Changes to a nanobody against a bacterial RNA-binding S4 domain-containing protein

The target, a bacterial RNA-binding S4 domain-containing protein: MRLDKYLQVTGLIKRRALANEACKLGLVKVNGVAAKATREVGVDDVIDISLARREMSIKVLQLISGNSLKKTIRHEYFSVLKDVEKTVVDDFWQDNPDE

The starting nanobody, numbered sequentially rather than by an antibody scheme: QVQLVESGGGLVQPGGSLRLSCAASGFTITDYKMGWYRQAPGKQRELVARFRYILGNTYADSVKGRFTISGDNAKNTVYLQMNSLKPEDTAVYYCNAIQFIPSDDEEAYDYWGQGTQVTVSS

Modelled complex:
Amino acid sequence: MRLDKYLQVTGLIKRRALANEACKLGLVKVNGVAAKATREVGVDDVIDISLARREMSIKVLQLISGNSLKKTIRHEYFSVLKDVEKTVVDDFWQDNPDE
Amino acid sequence: QVQLVESGGGLVQPGGSLRLSCAASGFTITDYKMGWYRQAPGKQRELVARFRYILGNTYADSVKGRFTISGDNAKNTVYLQMNSLKPEDTAVYYCNAIQFIPSDDEEAYDYWGQGTQVTVSS
């Protein structure tokens, strides 16, 4: 599964287009290296995601074969290694559709 | 038909503030990467600010800490708050929209407004 689709299916970045853009901007790393949206996700990959208000790291436990993943079973597919809030100083958006 | 209409430009003294507005029609702004460019006389057009939603906004180094891009989805409008204005901020300011493309093989189309003049002089 492509990295950008993986990010969307897991809900880590809800829109596929934004997940793709995050990879283009170097905001997503796989095993410590900035990864392209086309990077195939594998078991034991560590994915780091740097967002405006959030810093996340996850480890892939098993591959996803479908187009969606229920929130209640996500813990069977990846583990959360880090999930911290960032202080946003200069960014403002009313009604952000991705949060 | 896609349109971007800038407003809020004008003449202001150094240290002053202005808020630019960009009203969009013909598309929903959340489907696009919205941004502001400026062009001073005799210079190339330069990126001022890009709105990137949850990914984090980008700013030209010359405006960081002074300018803030923001948006209002209900009004389909993007803003540029410009504080601590300097004479070197004098330019025509353009609103820009770049289509999100989920494939690396596709070209992005962009749209431009007609611009609004900002003049900072004592």

All structures and binding effects described here are computed predictions, not measurements.

Step 1. The binder's aspartate 110, in CDR3, is changed to lysine, and predicted affinity is essentially unchanged. Neither side chain keeps a steady hold on the target, so the reversed charge has no evident partner. The starting design remains the running best.

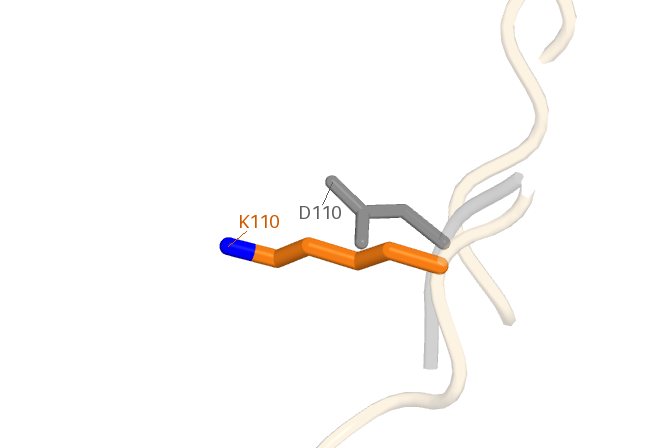
Aspartate 110 to lysine, with the old side chain gray, the new one orange and no target residue (blue in these close-ups) near enough to draw. Here and below, any dashes link polar atoms that lie close in one sampled model; the text follows the consensus of the predictions, so the two can differ.

Step 2. Changing aspartate 31 to glutamate, phenylalanine 51 to aspartate, leucine 55 to glutamate and glycine 56 to alanine makes predicted affinity fall sharply. The variant cannot be placed reliably on the target. In the running best, CDR2's Phe51 rests on target Trp93, and Leu55 against target Glu21, Ala22 and Leu27. Acids plausibly suit neither setting, since burying a charge is costly and target Glu21 would repel one.

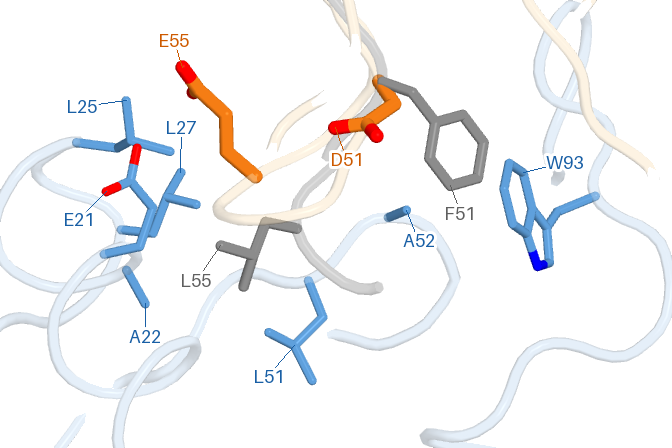
Leucine 55 to glutamate and phenylalanine 51 to aspartate, overlaid on the earlier pose, with target Glu21, Ala22, Leu27 and Trp93.

Step 3. With arginine 52 to methionine, tyrosine 53 to histidine, asparagine 57 to threonine and phenylalanine 100 to leucine, the nanobody is predicted to bind worse. Its position becomes uncertain, leaving only the old contacts as evidence. Binder Tyr53 lies against target Leu18 and Trp93, and Phe100 covers target Ala17, Leu18 and Glu21. Smaller replacements may cover these surfaces less well.

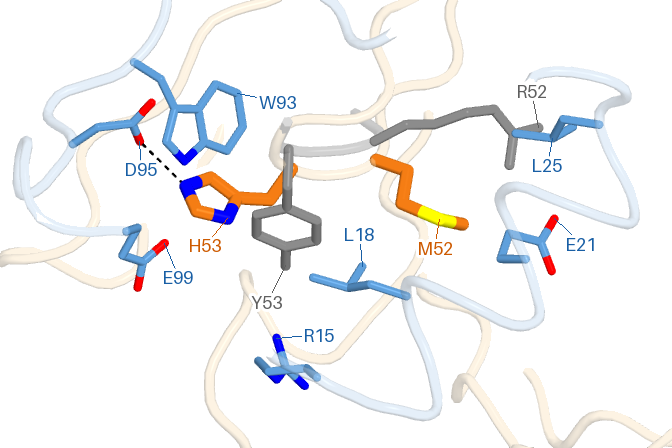
Tyrosine 53 to histidine and arginine 52 to methionine, with target Leu18, Glu21, Leu25 and Trp93.

Step 4. The combination of asparagine 57 to threonine, phenylalanine 100 to leucine and proline 102 to glutamate is predicted to be severely damaging. No dependable binding arrangement emerges. As in step 3, the changes remove the binder's ring at 100 and the Asn57 side chain that hydrogen-bonds to target Asp91. Either loss could matter.

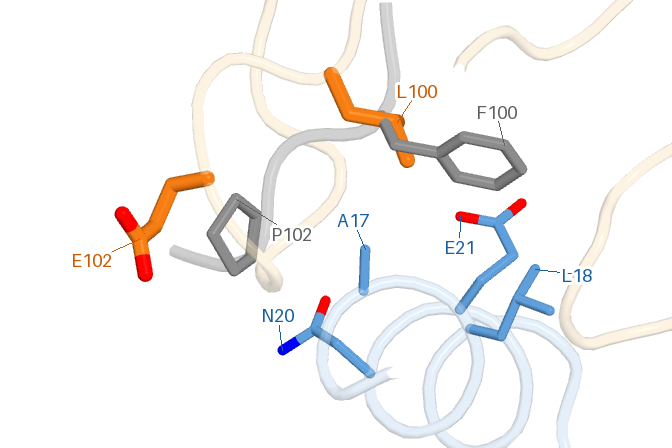
Phenylalanine 100 to leucine and proline 102 to glutamate, overlaid on the earlier pose, with target Ala17, Leu18, Asn20 and Glu21.

Step 5. Changing phenylalanine 51 to serine, tyrosine 59 to arginine and proline 102 to leucine gives a much poorer predicted binder. The complex is again ill defined. Serine cannot reproduce binder Phe51's broad contact with target Trp93, which may contribute. Of the other replaced residues, Tyr59 only grazes target Asp90 and Asp91, and Pro102 bonds to target Asn20 through its backbone.

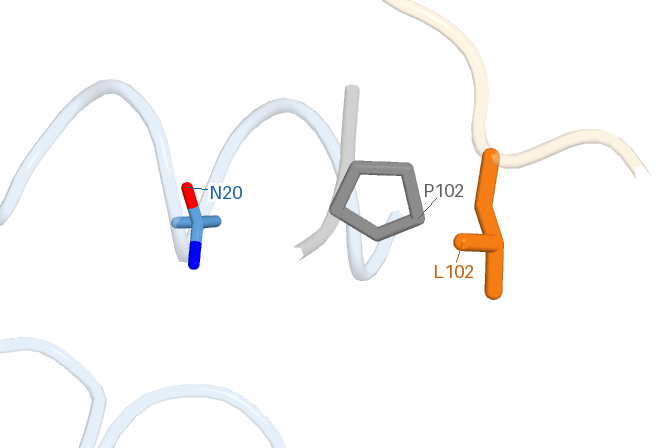
Proline 102 to leucine, overlaid on the earlier pose, with target Asn20.

Step 6. When arginine 52 goes to methionine, phenylalanine 100 to tyrosine, isoleucine 101 to valine and proline 102 to glutamate, predicted affinity rises. In the binder, Met52 keeps the contact with target Leu25, Tyr100 covers the same patch as phenylalanine, and Val101 stays peripheral. Glu102 retains the backbone hydrogen bond to target Asn20 and adds packing against target Arg16 and Ala17.

Elsewhere, binder Asp31 gains a salt bridge to target Arg15 and Ile54 settles against target Leu18 and Trp93, while Ile29, Thr30 and Tyr53 give up some packing. No single change can take the credit, and all four enter the running best. Met52 and Glu102 also appear in steps 3 and 4, respectively, so a poor combination need not rule out its members.

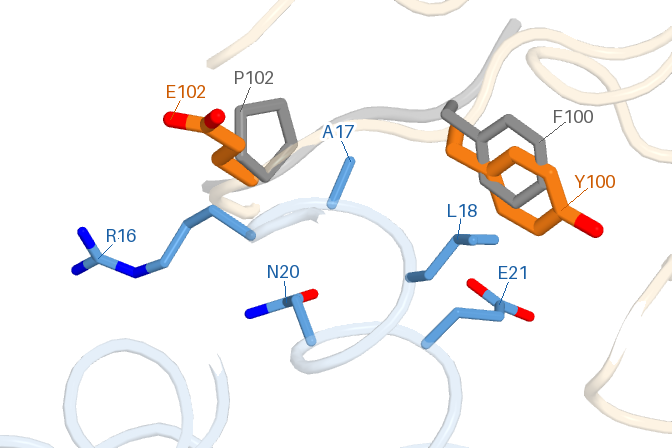
Phenylalanine 100 to tyrosine and proline 102 to glutamate, with target Arg16, Ala17, Leu18, Asn20 and Glu21.

Step 7. Together, threonine 30 to serine, glutamate 102 to alanine and aspartate 110 to asparagine are predicted to be tolerated, with no clear gain. Binder Ser30 and Ala102 keep the backbone hydrogen bonds to target Arg15 and Asn20, and Asn110 stays clear of the target. Alanine still touches target Arg16 and Ala17, suggesting that the charge at 102 is dispensable here. The running best stands.

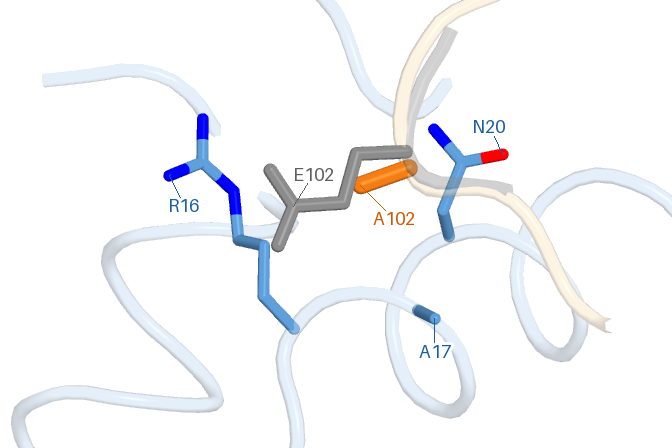
Glutamate 102 to alanine, with target Arg16, Ala17 and Asn20.

Step 8. For tyrosine 53 to aspartate, tyrosine 100 to arginine, valine 101 to alanine and glutamate 102 to aspartate, the predicted effect is strongly negative. The variant finds no convincing fit. Charged groups replace the binder rings that lie on target Trp93 and around target Ala17 and Leu18, probably a poor match for these nonpolar surfaces.

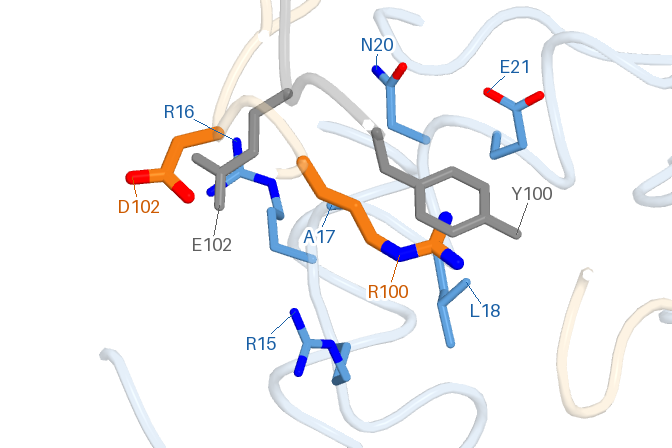
Tyrosine 100 to arginine and glutamate 102 to aspartate, with target Arg16, Ala17, Leu18, Asn20 and Glu21.

Step 9. On its own, isoleucine 54 to lysine makes predicted affinity fall. This CDR2 residue keeps its backbone hydrogen bond to target Ala52, but trades packing on target Leu18 and Trp93 for contact with target Glu99, including a hydrogen bond to that residue's backbone. Binder Leu55 and Tyr100 also lose contact with target Ala22 and Ala17, respectively. The new polar contact apparently fails to repay the lost hydrophobic packing.

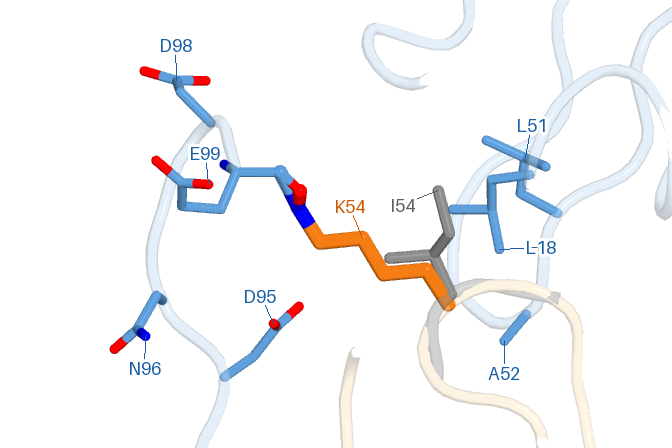
Isoleucine 54 to lysine, with target Leu18, Leu51, Ala52 and Glu99.

Step 10. A variant with asparagine 57 to isoleucine, valine 101 to phenylalanine and aspartate 104 to glutamate is predicted to bind far worse. Its placement is unresolved. Isoleucine cannot make the side-chain hydrogen bond that binder Asn57 now offers the backbone of target Asp90. The bulkier residue at 101 might also crowd the target helix, and the longer acid at 104 might disturb a salt bridge to target Lys24.

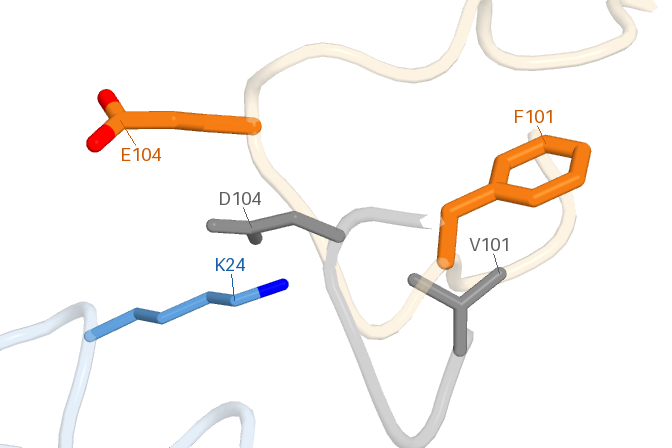
Aspartate 104 to glutamate and valine 101 to phenylalanine, overlaid on the earlier pose, with target Lys24.

Step 11. Changing tyrosine 53 to valine, leucine 55 to phenylalanine, tyrosine 59 to phenylalanine and tyrosine 100 to glutamate yields a poorer predicted binder. Binder Phe55 keeps leucine's partners and adds target Leu51, but Val53 leaves target Trp93 and Glu100 makes no lasting contact. The nanobody shifts, gaining a salt bridge from Arg50 to target Glu21 while losing those from Lys33 to target Glu21 and from Asp31 to target Arg15. The missing tyrosines at 53 and 100 may outweigh any gains.

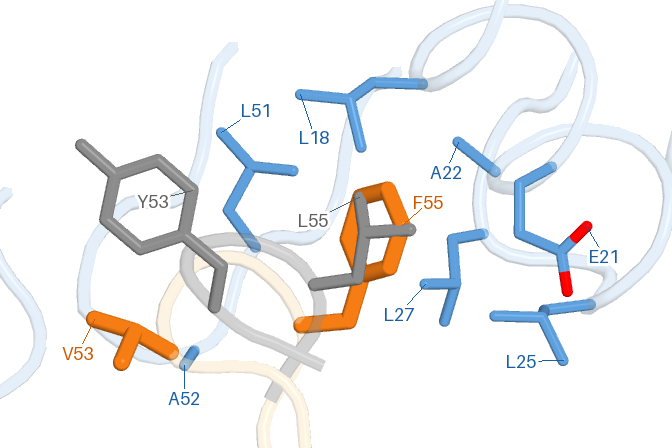
Leucine 55 to phenylalanine and tyrosine 53 to valine, with target Leu18, Leu25, Leu27, Leu51 and Ala52.

Step 12. The single change of asparagine 57 to methionine is predicted to be damaging. The hydrogen bond to the backbone of target Asp90 disappears, methionine finds no steady partner, and binder Ile54 loses target Trp93. A polar amide appears to suit this position, consistent with the combinations that put threonine or isoleucine here.

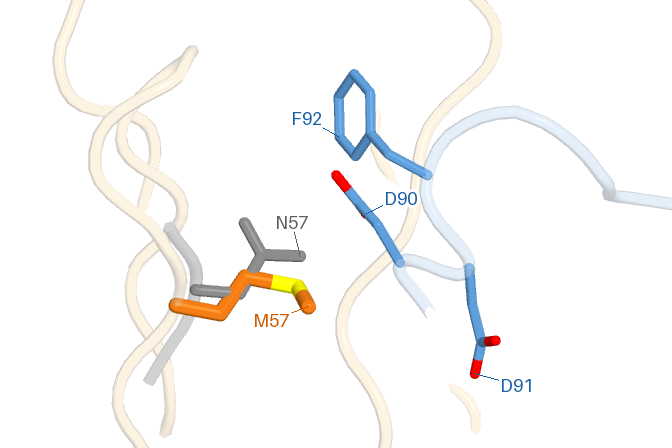
Asparagine 57 to methionine, with target Asp90, Asp91 and Phe92.

Step 13. With aspartate 31 to glutamine, glycine 56 to valine, tyrosine 59 to histidine and valine 101 to leucine, predicted affinity falls. Neutral Gln31, in CDR1, still touches target Arg15 but cannot form the salt bridge. Binder Val56 reaches target Leu27 as Leu55 loses it, so the added bulk may merely displace an existing contact. Binder Leu55 gains a backbone bond to target Ala52, but Lys33 and Phe51 lose their packing on target Glu21 and Trp93.

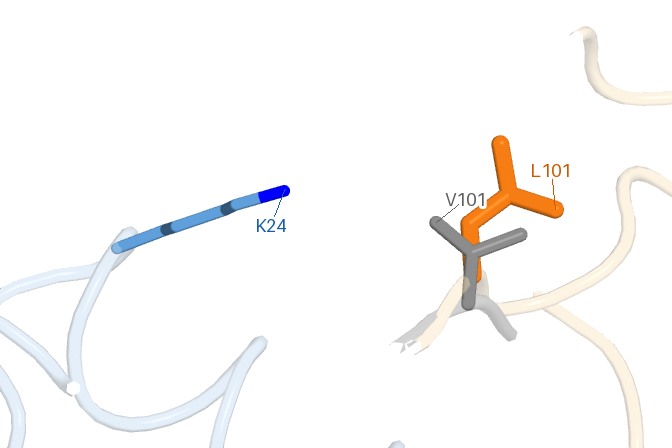
Valine 101 to leucine, with target Lys24.

Step 14. For threonine 58 to methionine, isoleucine 98 to glutamine and glutamine 99 to glutamate, the predicted effect is positive. Binder Met58 only brushes target Leu25, and the two new CDR3 residues have no steady target partners. The nanobody repositions, however: its Tyr53 now lies against target Arg53 and makes a backbone hydrogen bond to it, while its Phe51, Tyr53 and Ile54 all leave target Trp93. The benefit may come from this rearrangement, though the contacts do not show which change drives it. All three join the running best.

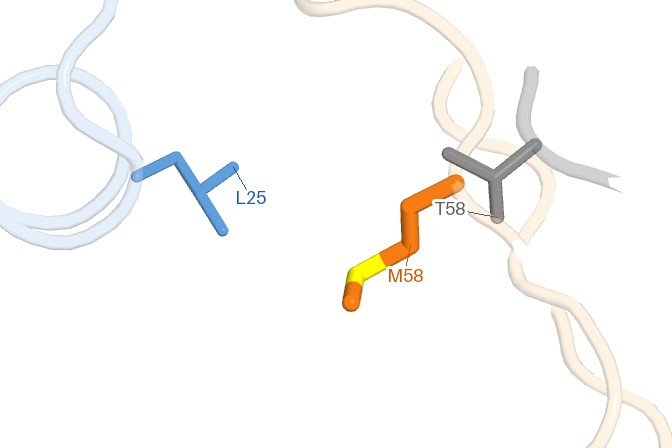
Threonine 58 to methionine, with target Leu25.

Step 15. Changing aspartate 31 to leucine, leucine 55 to valine and aspartate 104 to serine produces a far poorer predicted binder. No trustworthy complex is obtained. The two binder aspartates have little or no target contact at this stage, whereas Leu55 nestles among target Leu18, Glu21, Ala22, Leu25 and Leu27. The likeliest cause is that the shorter valine underfills this hollow.

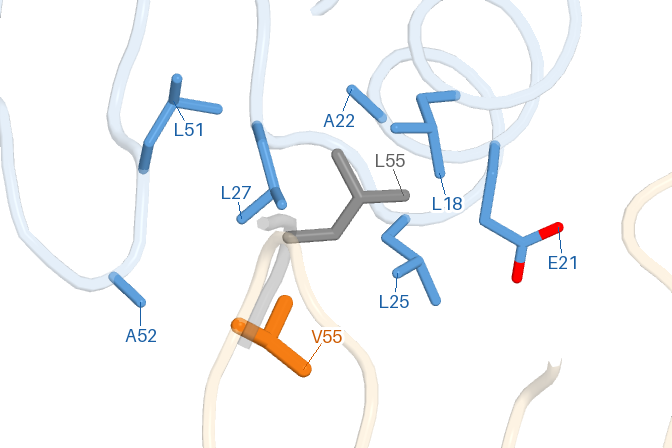
Leucine 55 to valine, with target Leu18, Glu21, Ala22, Leu25 and Leu27.

Step 16. The change of aspartate 110 to lysine, now made in the current running best, is predicted to be advantageous. Neither residue contacts the target steadily, so the contacts do not explain the gain. The same change makes little difference in step 1, suggesting that its effect depends on the surrounding sequence. Lys110 is carried forward.

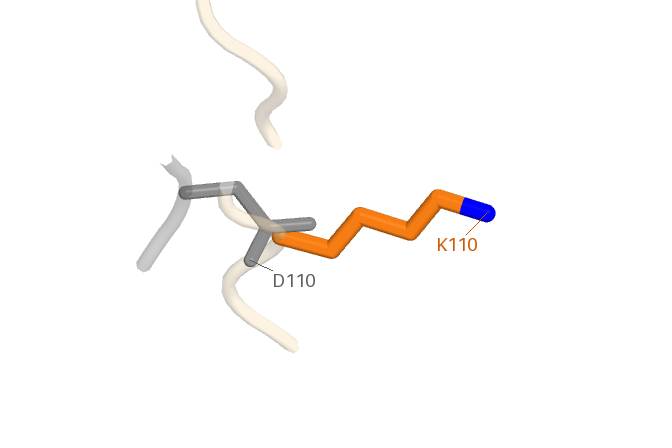
Aspartate 110 to lysine, with no target residue near enough to draw.

Step 17. After methionine 52 to isoleucine, tyrosine 53 to alanine and serine 103 to asparagine, predicted affinity falls steeply. Binder Ile52 still meets target Leu25 and Asn103 stays marginal, but Ala53 abandons target Arg53 for target Leu18. As the nanobody shifts, its Asp104 exchanges a salt bridge to target Lys24 for a hydrogen bond to target Asn20, and its Phe51 returns to target Trp93. Losing the tyrosine is a plausible cause.

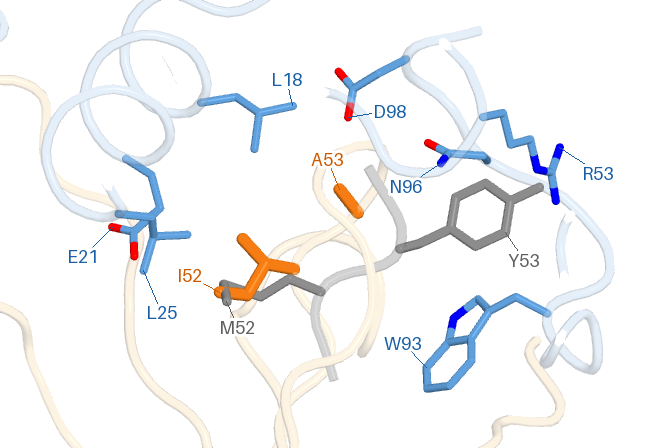
Tyrosine 53 to alanine and methionine 52 to isoleucine, with target Leu18, Leu25, Arg53 and Trp93.

Step 18. With methionine 52 to tyrosine, valine 101 to threonine and glutamate 102 to alanine, the design is predicted to bind much worse. Binder Tyr52 keeps target Leu25 and adds a hydrogen bond to target Glu21, while Thr101 and Ala102 preserve the old contacts. Yet the nanobody moves, and its Asp104 leaves target Lys24 to pair with target Arg2, close to the like charge of target Asp4. The bulky ring may force this move, although the changes are not tested separately.

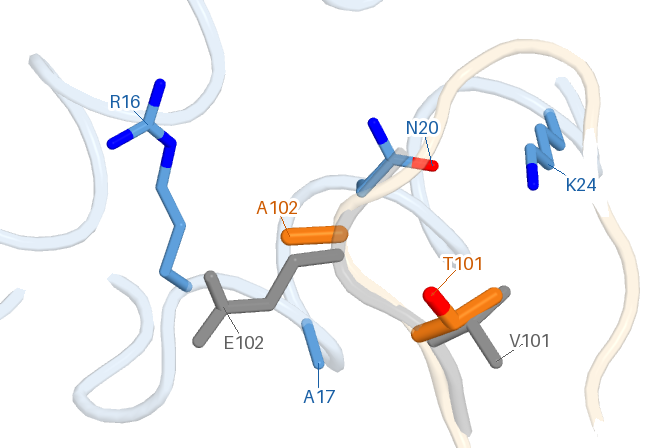
Glutamate 102 to alanine and valine 101 to threonine, with target Arg16, Ala17, Asn20 and Lys24.

The best design overall comes from step 16 and includes the changes of steps 6 and 14. It is predicted to bind far better than the start, with a confidently modelled interface.

Its sequence: QVQLVESGGGLVQPGGSLRLSCAASGFTITDYKMGWYRQAPGKQRELVARFMYILGNMYADSVKGRFTISGDNAKNTVYLQMNSLKPEDTAVYYCNAQEYVESDDEEAYKYWGQGTQVTVSS

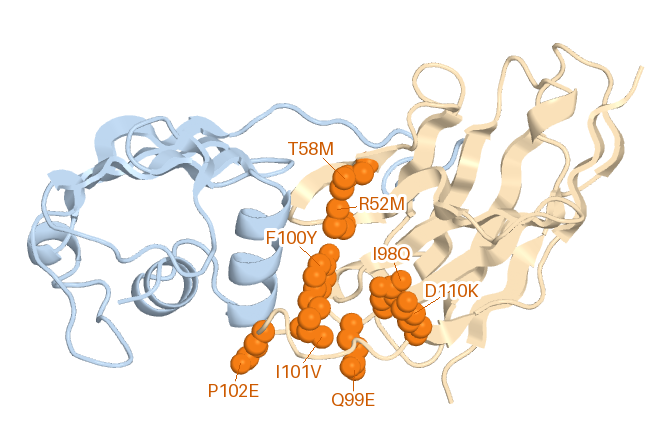
The whole final complex, with the target pale blue, the binder pale orange and side chains that differ from the start as orange spheres.

The predictions favor a binder that covers the nonpolar parts of the target helix from Arg16 to Leu25. In CDR2, this means a hydrophobic Ile54 against target Leu18, with its backbone bonded to target Ala52, and Leu55 in the hollow reaching to target Leu27. Flexible methionines at binder positions 52 and 58 meet target Leu25, and binder Tyr53 lies along target Arg53. In CDR3, an aromatic ring at 100 spans target Ala17, Leu18 and Glu21. Position 102 bonds to target Asn20 through its backbone and seems less particular about its side chain.

Complementary charges complete the modelled interface: binder Lys33 pairs with target Glu21, and binder Asp104 with target Lys24. Packing on target Trp93 appears dispensable, and Lys110 helps in the later design for reasons the contacts leave open.

The clearest changes to avoid, each tested alone, are lysine at 54 and methionine at 57, although Asn57 is not among the final design's main contacts. On the weaker evidence of combined changes, the predictions also disfavor small polar residues at 51, a bulky ring at 52, replacing Tyr53, shortening or charging Leu55, and losing the ring at 100.